# Mutating a minibinder against an EthD family reductase

The target is an EthD family reductase from Chloroflexota, possibly a single domain of the full protein. Its binding site combines helices, strands and loops, with a hydrophobic patch bordered by polar and charged side chains. All structures and binding effects described here are computational predictions, with no experimental measurement behind them.

Target sequence: MSQFMVKFMILFAQPDQQDEFENIYNDFFALVERMPDITRRQVIDILGSPVGETGLFRILEVYFEDRPTMEAALRTKAGQEAGAELRRFKPGTFEMVFADVYEEEGGATADPKQTGS

Starting minibinder, 92 residues: SDEAFDRMLSQDPHIVSAFVLISLALAIEAAIENGTTVSRARRLASRADRLLDLHEASGDDNPHVVDAAELLREARDRIIREVIDGGGPDDD

Predicted structure:
């Protein structure tokens, strides 16, 4: 039984020049959108941290059915073009990671006043 | 961790792509600029060597991949010269 997905994530640090970052990011994201076989994309804008400051600015998550699918997508023409675009980001301003994802049922909090059953 | 990623590379060398090569190249450049230890520099250089070997074995001639591999090779050579051979903090 497969309840697994995989993803790559790109964790972006707080940019020095946000306008320039957004121009590069938008060009990069447009290329990522062309990659085949994506099952889910999420852009996570970091709201903040209880300690006041956080190094994290934005997280891009790109999901695939399994590792061979993700690896094939990365090697397509679209994937290689998106990868090449990473060169425009300032060194040290992002980290790329790969992750297995296990999705389980029942993540929502139950409504204590459900009487319609 | 480093062990989990190395295992992934051993089982499936097809992960090597412009994404991975450039990501490591820029991480190496950042490590040099921010000041890293000889120990960490050696690990980064070793990982670069591994990826470059897998790239050569793949025979991938996509121009973006070729350019990414060259960028990684240059970053790898630089961290060896400037940190490992240059007397970084851990070993000097």
């Amino acid at each position: 039984m497969s309840q697994f997905m995989v993803k790559f994530m790109i964790l972006f640090a707080q940019p020095d020049q946000q306008d320039e970052f957004e121009n590069i990011y938008n060009d990069f994201f447009a290329l990522v959108e062309r990659m085949p076989d994506i099952t889910r994309r999420q852009v996570i804008d970091i709201l903040g941290s209880p300690v006041g400051e956080t190094g994290l600015f934005r997280i891009l998550e790109v999901y695939f059915e399994d590792r061979p699918t993700m690896e094939a997508a990365l090697r397509t023409k679209a994937g290689q073009e998106a990868g090449a675009e990473l060169r425009r980001f300032k060194p040290g301003t992002f980290e790329m990671v790969f992750a297995d994802v296990y999705e389980e049922e029942g993540g929502a909090t139950a409504d204590p006043k459900q009487t319609g059953s | 961790s480093d062990e989990a990623f190395d295992r992934m590379l051993s089982q499936d060398p097809h992960i090597v792509s412009a994404f991975v090569l450039i990501s490591l190249a820029l991480a190496i450049e950042a490590a040099i600029e921010n000041g890293t230890t000889v120990s960490r520099a050696r690990r980064l250089a070793s990982r670069a060597d591994r990826l470059l070997d897998l790239h050569e074995a793949s025979g991938d001639d996509n121009p973006h991949v070729v350019d990414a591999a060259e960028l990684l090779r240059e970053a790898r050579d630089r961290i060896i010269r400037e940190v490992i051979d240059g007397g970084g903090p851990d070993d000097d």

The binder's second helix lies across the site, setting Phe19 among target residues that include Phe8, Phe28, Leu74, Leu86 and Met96. The loop before that helix runs past target Glu71 and Arg75, and the helix's far end reaches target Pro91. A script chooses the binder mutations and applies them to the running best.

## Design 1: S17F

Per the model, binding after S17F moves downward relative to the running best, here the starting binder. The loop residue touches only target Leu74, whether serine or phenylalanine. Meanwhile binder Ile15, Phe19 and Asn62 lose contact with target Phe98, Met35 and Gln80, respectively, suggesting that the ring disturbs the surrounding fit.

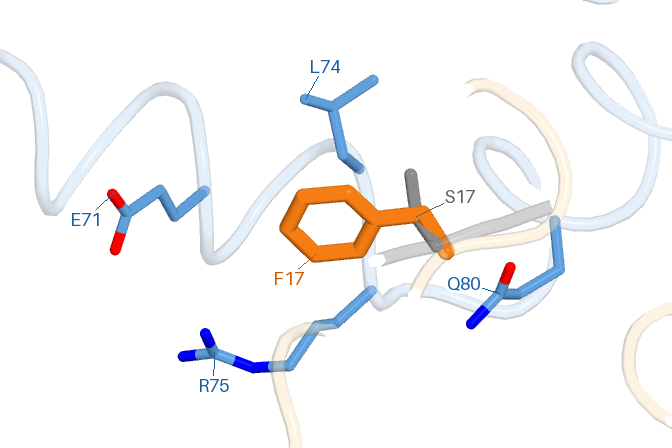
S17F near target Glu71, Leu74, Arg75 and Gln80, with the old side chain gray, the new one orange and target residues blue. These views use one predicted model apiece and draw its polar contacts as dashes; some don't hold up in repeat predictions, and the text doesn't count them.

## Design 2: Q11L/I15G

The Q11L/I15G change is predicted to be about neutral for binding. Leu11 rests against target Arg67, which the glutamine only grazed, while Gly15 gives up the isoleucine's contacts with target Glu71 and Phe98. Binder Asp12 gains a salt bridge to target Arg75. Gains and losses may cancel, and the starting binder stays.

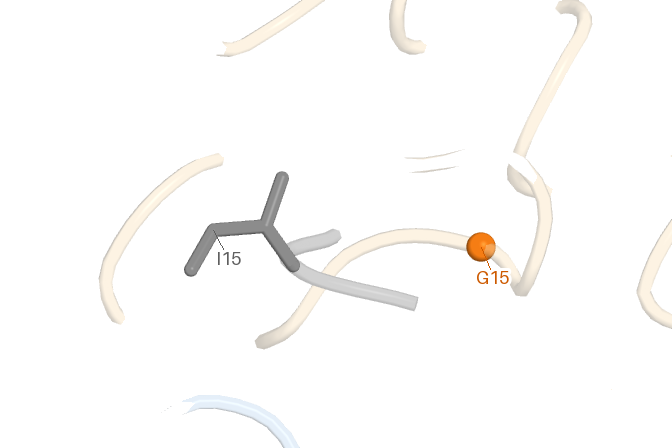
I15G, with the old binder overlaid on the new pose and no target residue near enough to draw.

## Design 3: I22Y/A30M

Should I22Y/A30M be adopted, the target is expected to be held far more weakly. Ile22 originally sits against target Ala84, Leu86 and Arg87, and Ala30 against target Pro91. Neither replacement can be placed reliably, so no new contacts can be read. Crowding by the larger side chains is plausible, but neither can be singled out.

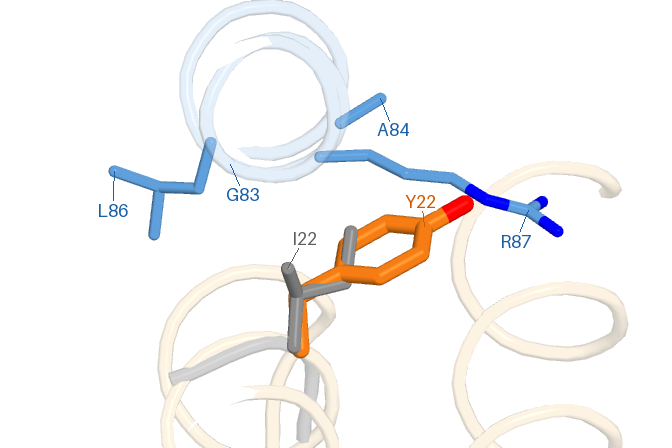
I22Y with target Gly83, Ala84, Leu86 and Arg87.

## Design 4: F19L

In comparison to the running best, the binder carrying F19L shows a large loss of predicted affinity. Leucine retains target Gly83, Leu86 and Met96 but loses Phe8, Phe28, Met35, Leu74, Gly79 and Ala82. Hydrophobic character alone seems insufficient: this pocket apparently needs the reach and broad face of the phenyl ring.

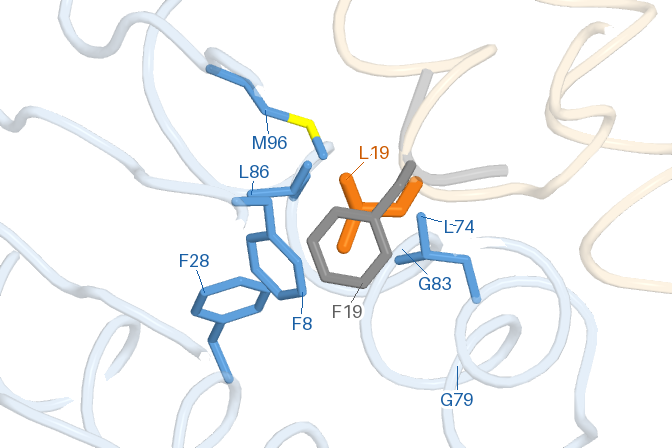
F19L with target Phe8, Phe28, Leu74, Gly79, Gly83, Leu86 and Met96.

## Design 5: E29Q/L71F

Modelled binding after E29Q/L71F moves neither up nor down appreciably. Binder position 29 still touches target Pro91 without its charge, and binder position 71, on the fourth helix, still meets target Arg87. The pair is not kept.

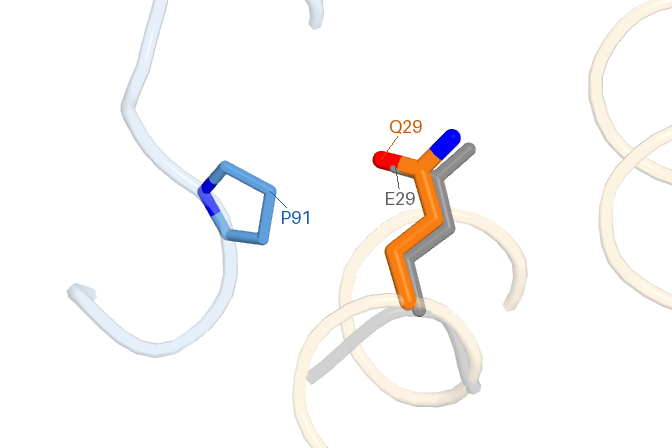
E29Q beside target Pro91.

## Design 6: A30G/N62D

The A30G/N62D change helps predicted binding, and this design becomes the running best. Gly30 only brushes target Pro91 and Gly92, while binder Leu26 gains a backbone-to-backbone hydrogen bond with Gly92. Removing the alanine's methyl group may let the helix approach this target loop. Asp62 contacts target Gln80 as the asparagine did, though its share of the gain is unknown.

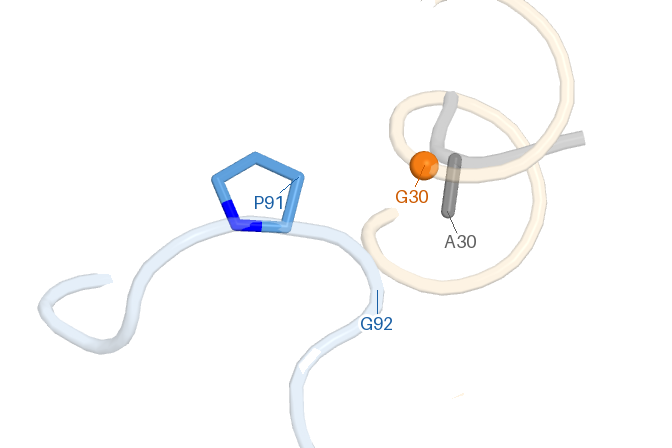
A30G beside target Pro91 and Gly92.

## Design 7: S17F

Should S17F be adopted on this new background, the model has the target held more weakly. Phe17 now reaches target Glu71 and Arg75 as well as Leu74, and binder Asp12 forms a salt bridge with Arg75. Yet binder Ile15 again loses target Phe98, and binder Phe19 loses target Met35. The added surface contacts apparently fail to repay that disturbed hydrophobic packing.

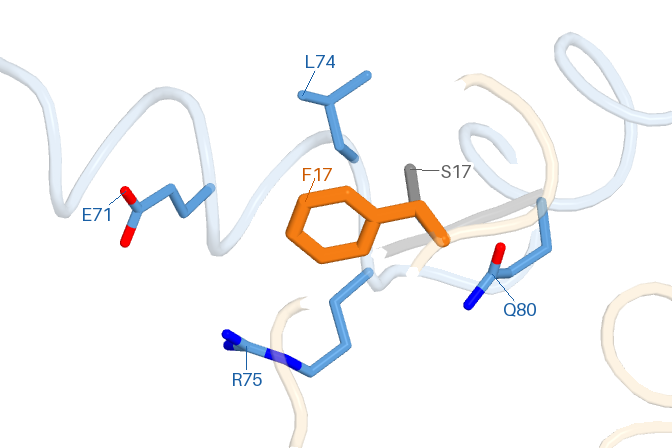
S17F with target Glu71, Leu74, Arg75 and Gln80.

## Design 8: A18T/I22V

Against the running best, the binder carrying A18T/I22V shows a gain in computed affinity, and both mutations carry forward. Thr18 keeps the alanine's backbone hydrogen bond to target Gln80, and its hydroxyl adds bonds to that residue and to the backbone of target Ala84. The shorter Val22 leaves Ala84 but keeps target Leu86 and Arg87. Some peripheral contacts with target Arg75 and Gln80 lapse. Either mutation, or both, could be responsible for the gain.

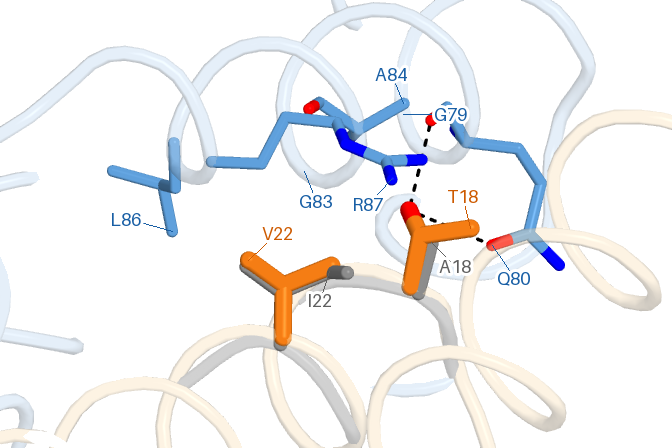
A18T/I22V with target Gly79, Gln80, Gly83, Ala84, Leu86 and Arg87.

## Design 9: F19H/G30R

Per the model, binding after F19H/G30R moves sharply downward. His19 hydrogen-bonds to the backbone of target Gly79 but no longer reaches target Phe8, Phe28 or Met35. Arg30 lies against target Gly92, and binder Leu26 loses its backbone bond there. A smaller, polar ring in the pocket and added bulk beside the loop could both contribute.

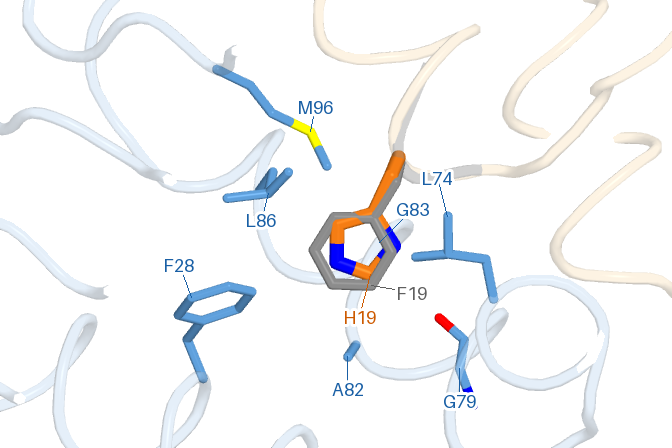
F19H with target Phe28, Leu74, Gly79, Ala82, Gly83, Leu86 and Met96.

## Design 10: D12Q/V16A

The D12Q/V16A change is roughly neutral for modelled binding and is not retained. Gln12 removes a negative charge near target Glu71, but leaves target Arg67 and only skims target Phe98. Ala16 lacks the valine's backbone hydrogen bond to target Arg75. Binder Gln11 gains a backbone bond to Arg67 and binder Pro13 meets Glu71, so the loop seems simply to trade contacts.

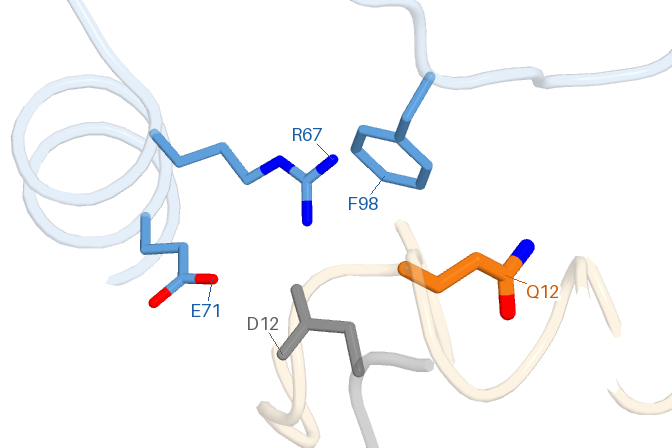
D12Q with target Arg67, Glu71 and Phe98.

## Design 11: S1T

With S1T, the target is predicted to be held about equally tightly. Neither residue at the binder's N-terminus makes a lasting target contact. Binder Val16 loses its backbone bond to target Arg75 at no evident cost, and the running best is unchanged.

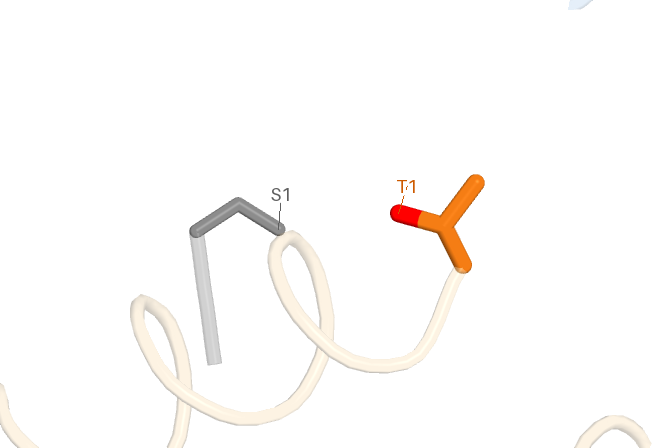
S1T, with the old binder overlaid on the new pose and no target residue within drawing range.

## Design 12: L26I/E33S

In comparison to the running best, the binder carrying L26I/E33S shows a loss of predicted affinity. Ile26 preserves the leucine's contacts with target Arg87, Pro91 and Phe94, along with the backbone bond to target Gly92. Ser33 loses only the glutamate's faint touch on Pro91. These small differences do not explain the result.

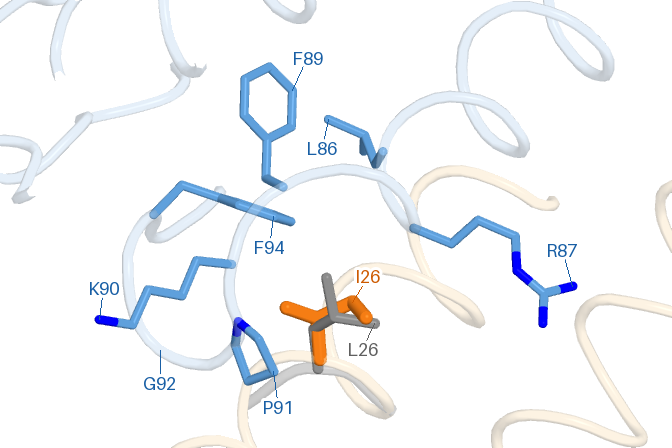
L26I with target Leu86, Arg87, Phe89, Lys90, Pro91, Gly92 and Phe94.

## Design 13: L71F

Computed binding after L71F stays about level. The ring meets target Arg87 as the leucine did, while binder Leu26 loses contact with that arginine. As in design 5, extra bulk here brings no apparent benefit, and leucine stays.

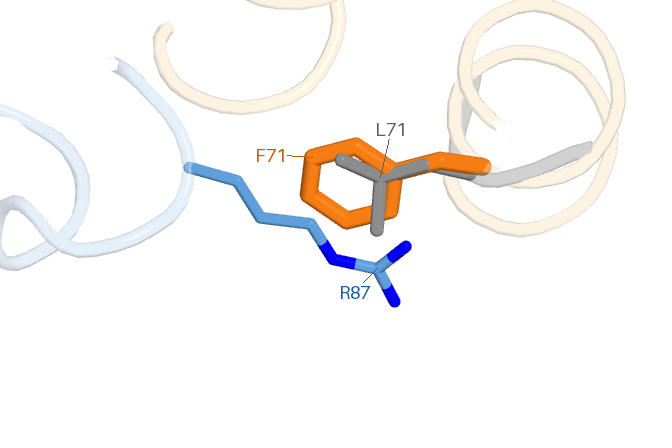
L71F beside target Arg87.

## Design 14: V22K/E33L

The V22K/E33L change hurts predicted binding severely. Lys22 hydrogen-bonds to the backbone of target Ala84, but gives up target Leu86 and brings a positive charge close to target Arg87. Leu33 grazes target Pro91 much as the glutamate did, and binder His14 gains a backbone bond to target Arg75. Repulsion and lost hydrophobic contact at position 22 are the likelier cause, although the pair is not separated.

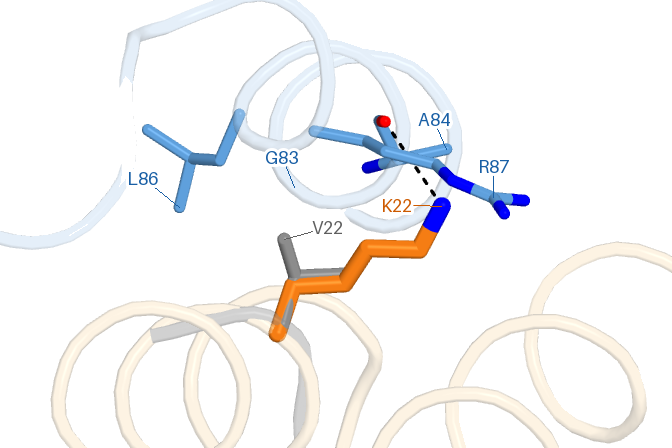
V22K with target Gly83, Ala84, Leu86 and Arg87.

## Design 15: D12F

Should D12F be adopted, the target is expected to be held more tightly, so this becomes the running best. Asp12 touched target Arg67 but sat near the like-charged Glu71. Phe12 lies against both, plus target Met70 and Phe98. Binder His14 and Ile15 gain backbone hydrogen bonds to Glu71, though Ile15 stops packing against it, and binder Phe19 reaches target Ile10. Since the uncharged glutamine brought no gain in design 10, albeit alongside V16A, the ring's packing probably matters beyond charge removal.

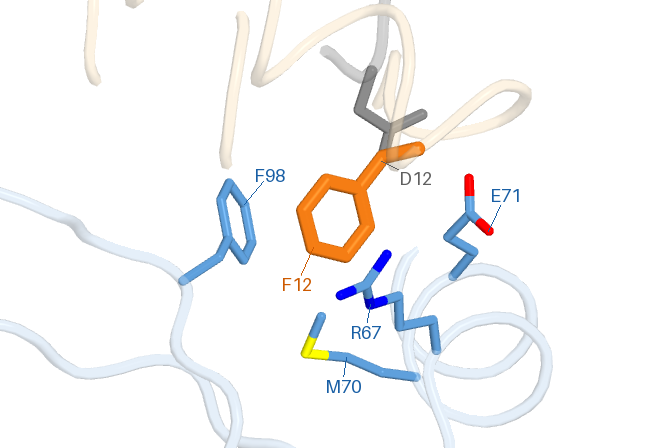
D12F with target Arg67, Met70, Glu71 and Phe98.

## Design 16: T18A/L54I

Beside the running best, the binder carrying T18A/L54I shows essentially no change in modelled affinity and is not kept. Ala18 loses the hydroxyl's hydrogen bonds but retains the backbone bond to target Gln80. Position 54 makes no stable target contact either way. Binder Leu26 picks up target Phe89, and binder Asp62 regains Gln80. The threonine's extra bonds therefore look dispensable on this background.

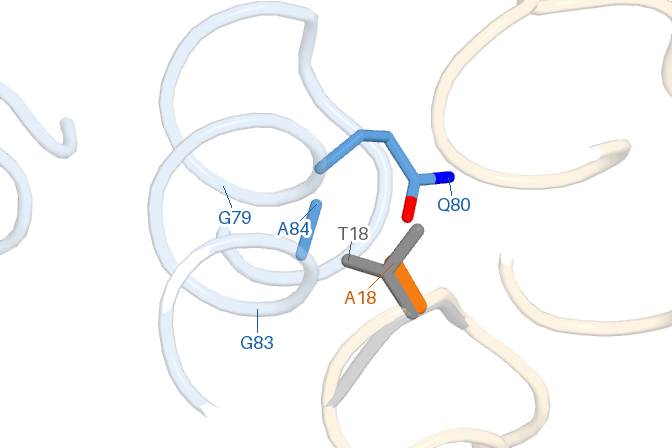
T18A with target Gly79, Gln80, Gly83 and Ala84.

## Design 17: H14Y/G30Y

Per the model, binding after H14Y/G30Y moves downward. Tyr14 reproduces the histidine's contacts with target Glu71. Tyr30 presses on target Pro91 and Gly92, while binder Leu26 loses its backbone bond to Gly92 and binder Glu33 leaves Pro91. As with Arg30, bulk may hold the helix off this loop, though a cost from Tyr14 cannot be excluded.

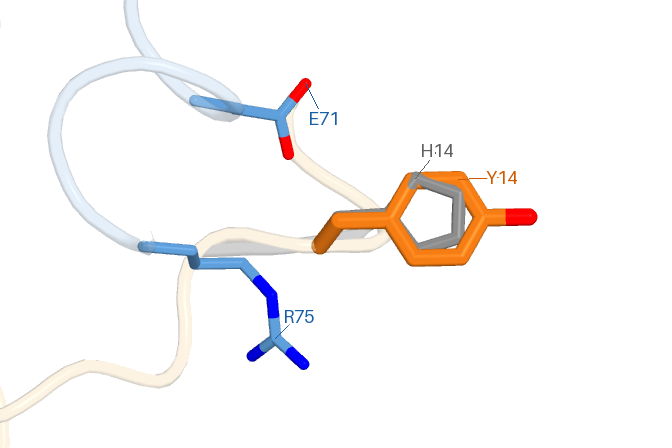
H14Y with target Glu71 and Arg75.

## What the predictions favor

The best overall is design 15, which carries D12F/A18T/I22V/A30G/N62D. It is predicted to bind far better than the starting binder, and its interface is modelled with confidence.

Final sequence: SDEAFDRMLSQFPHIVSTFVLVSLALAIEGAIENGTTVSRARRLASRADRLLDLHEASGDDDPHVVDAAELLREARDRIIREVIDGGGPDDD

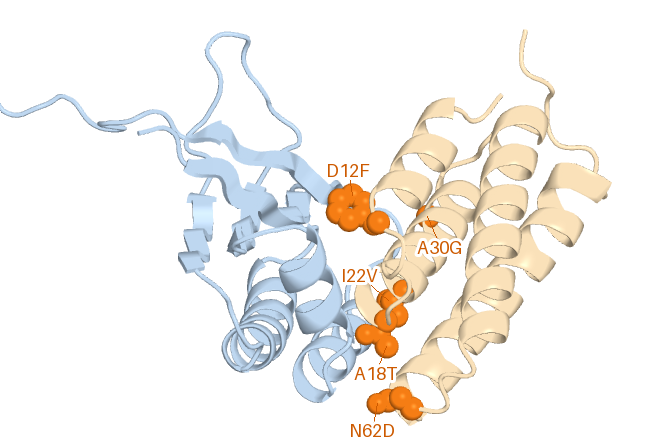
The final complex, with the target pale blue, the binder pale orange and side chains that differ from the start as orange spheres.

The predictions favor phenylalanine at two binder positions: 19, in the pocket lined by target Phe8, Phe28, Met35, Leu86 and Met96, and 12, against target Arg67, Met70, Glu71 and Phe98. Position 22 appears to suit a compact hydrophobic residue beside target Leu86 and Arg87. Leucine at 26 and glycine at 30 go with a close backbone approach to target Gly92, although these three preferences rest on paired mutations. Position 18 anchors to target Gln80 through its backbone as either alanine or threonine, and position 71 accepts leucine or phenylalanine.

The models argue against a smaller or polar residue at binder position 19 and a phenylalanine at 17. More tentatively, they disfavor bulk or positive charge at 22 and large side chains at 30. Added contacts seem to help only when they leave the pocket packing and the close approach to the target's Gly92 loop intact.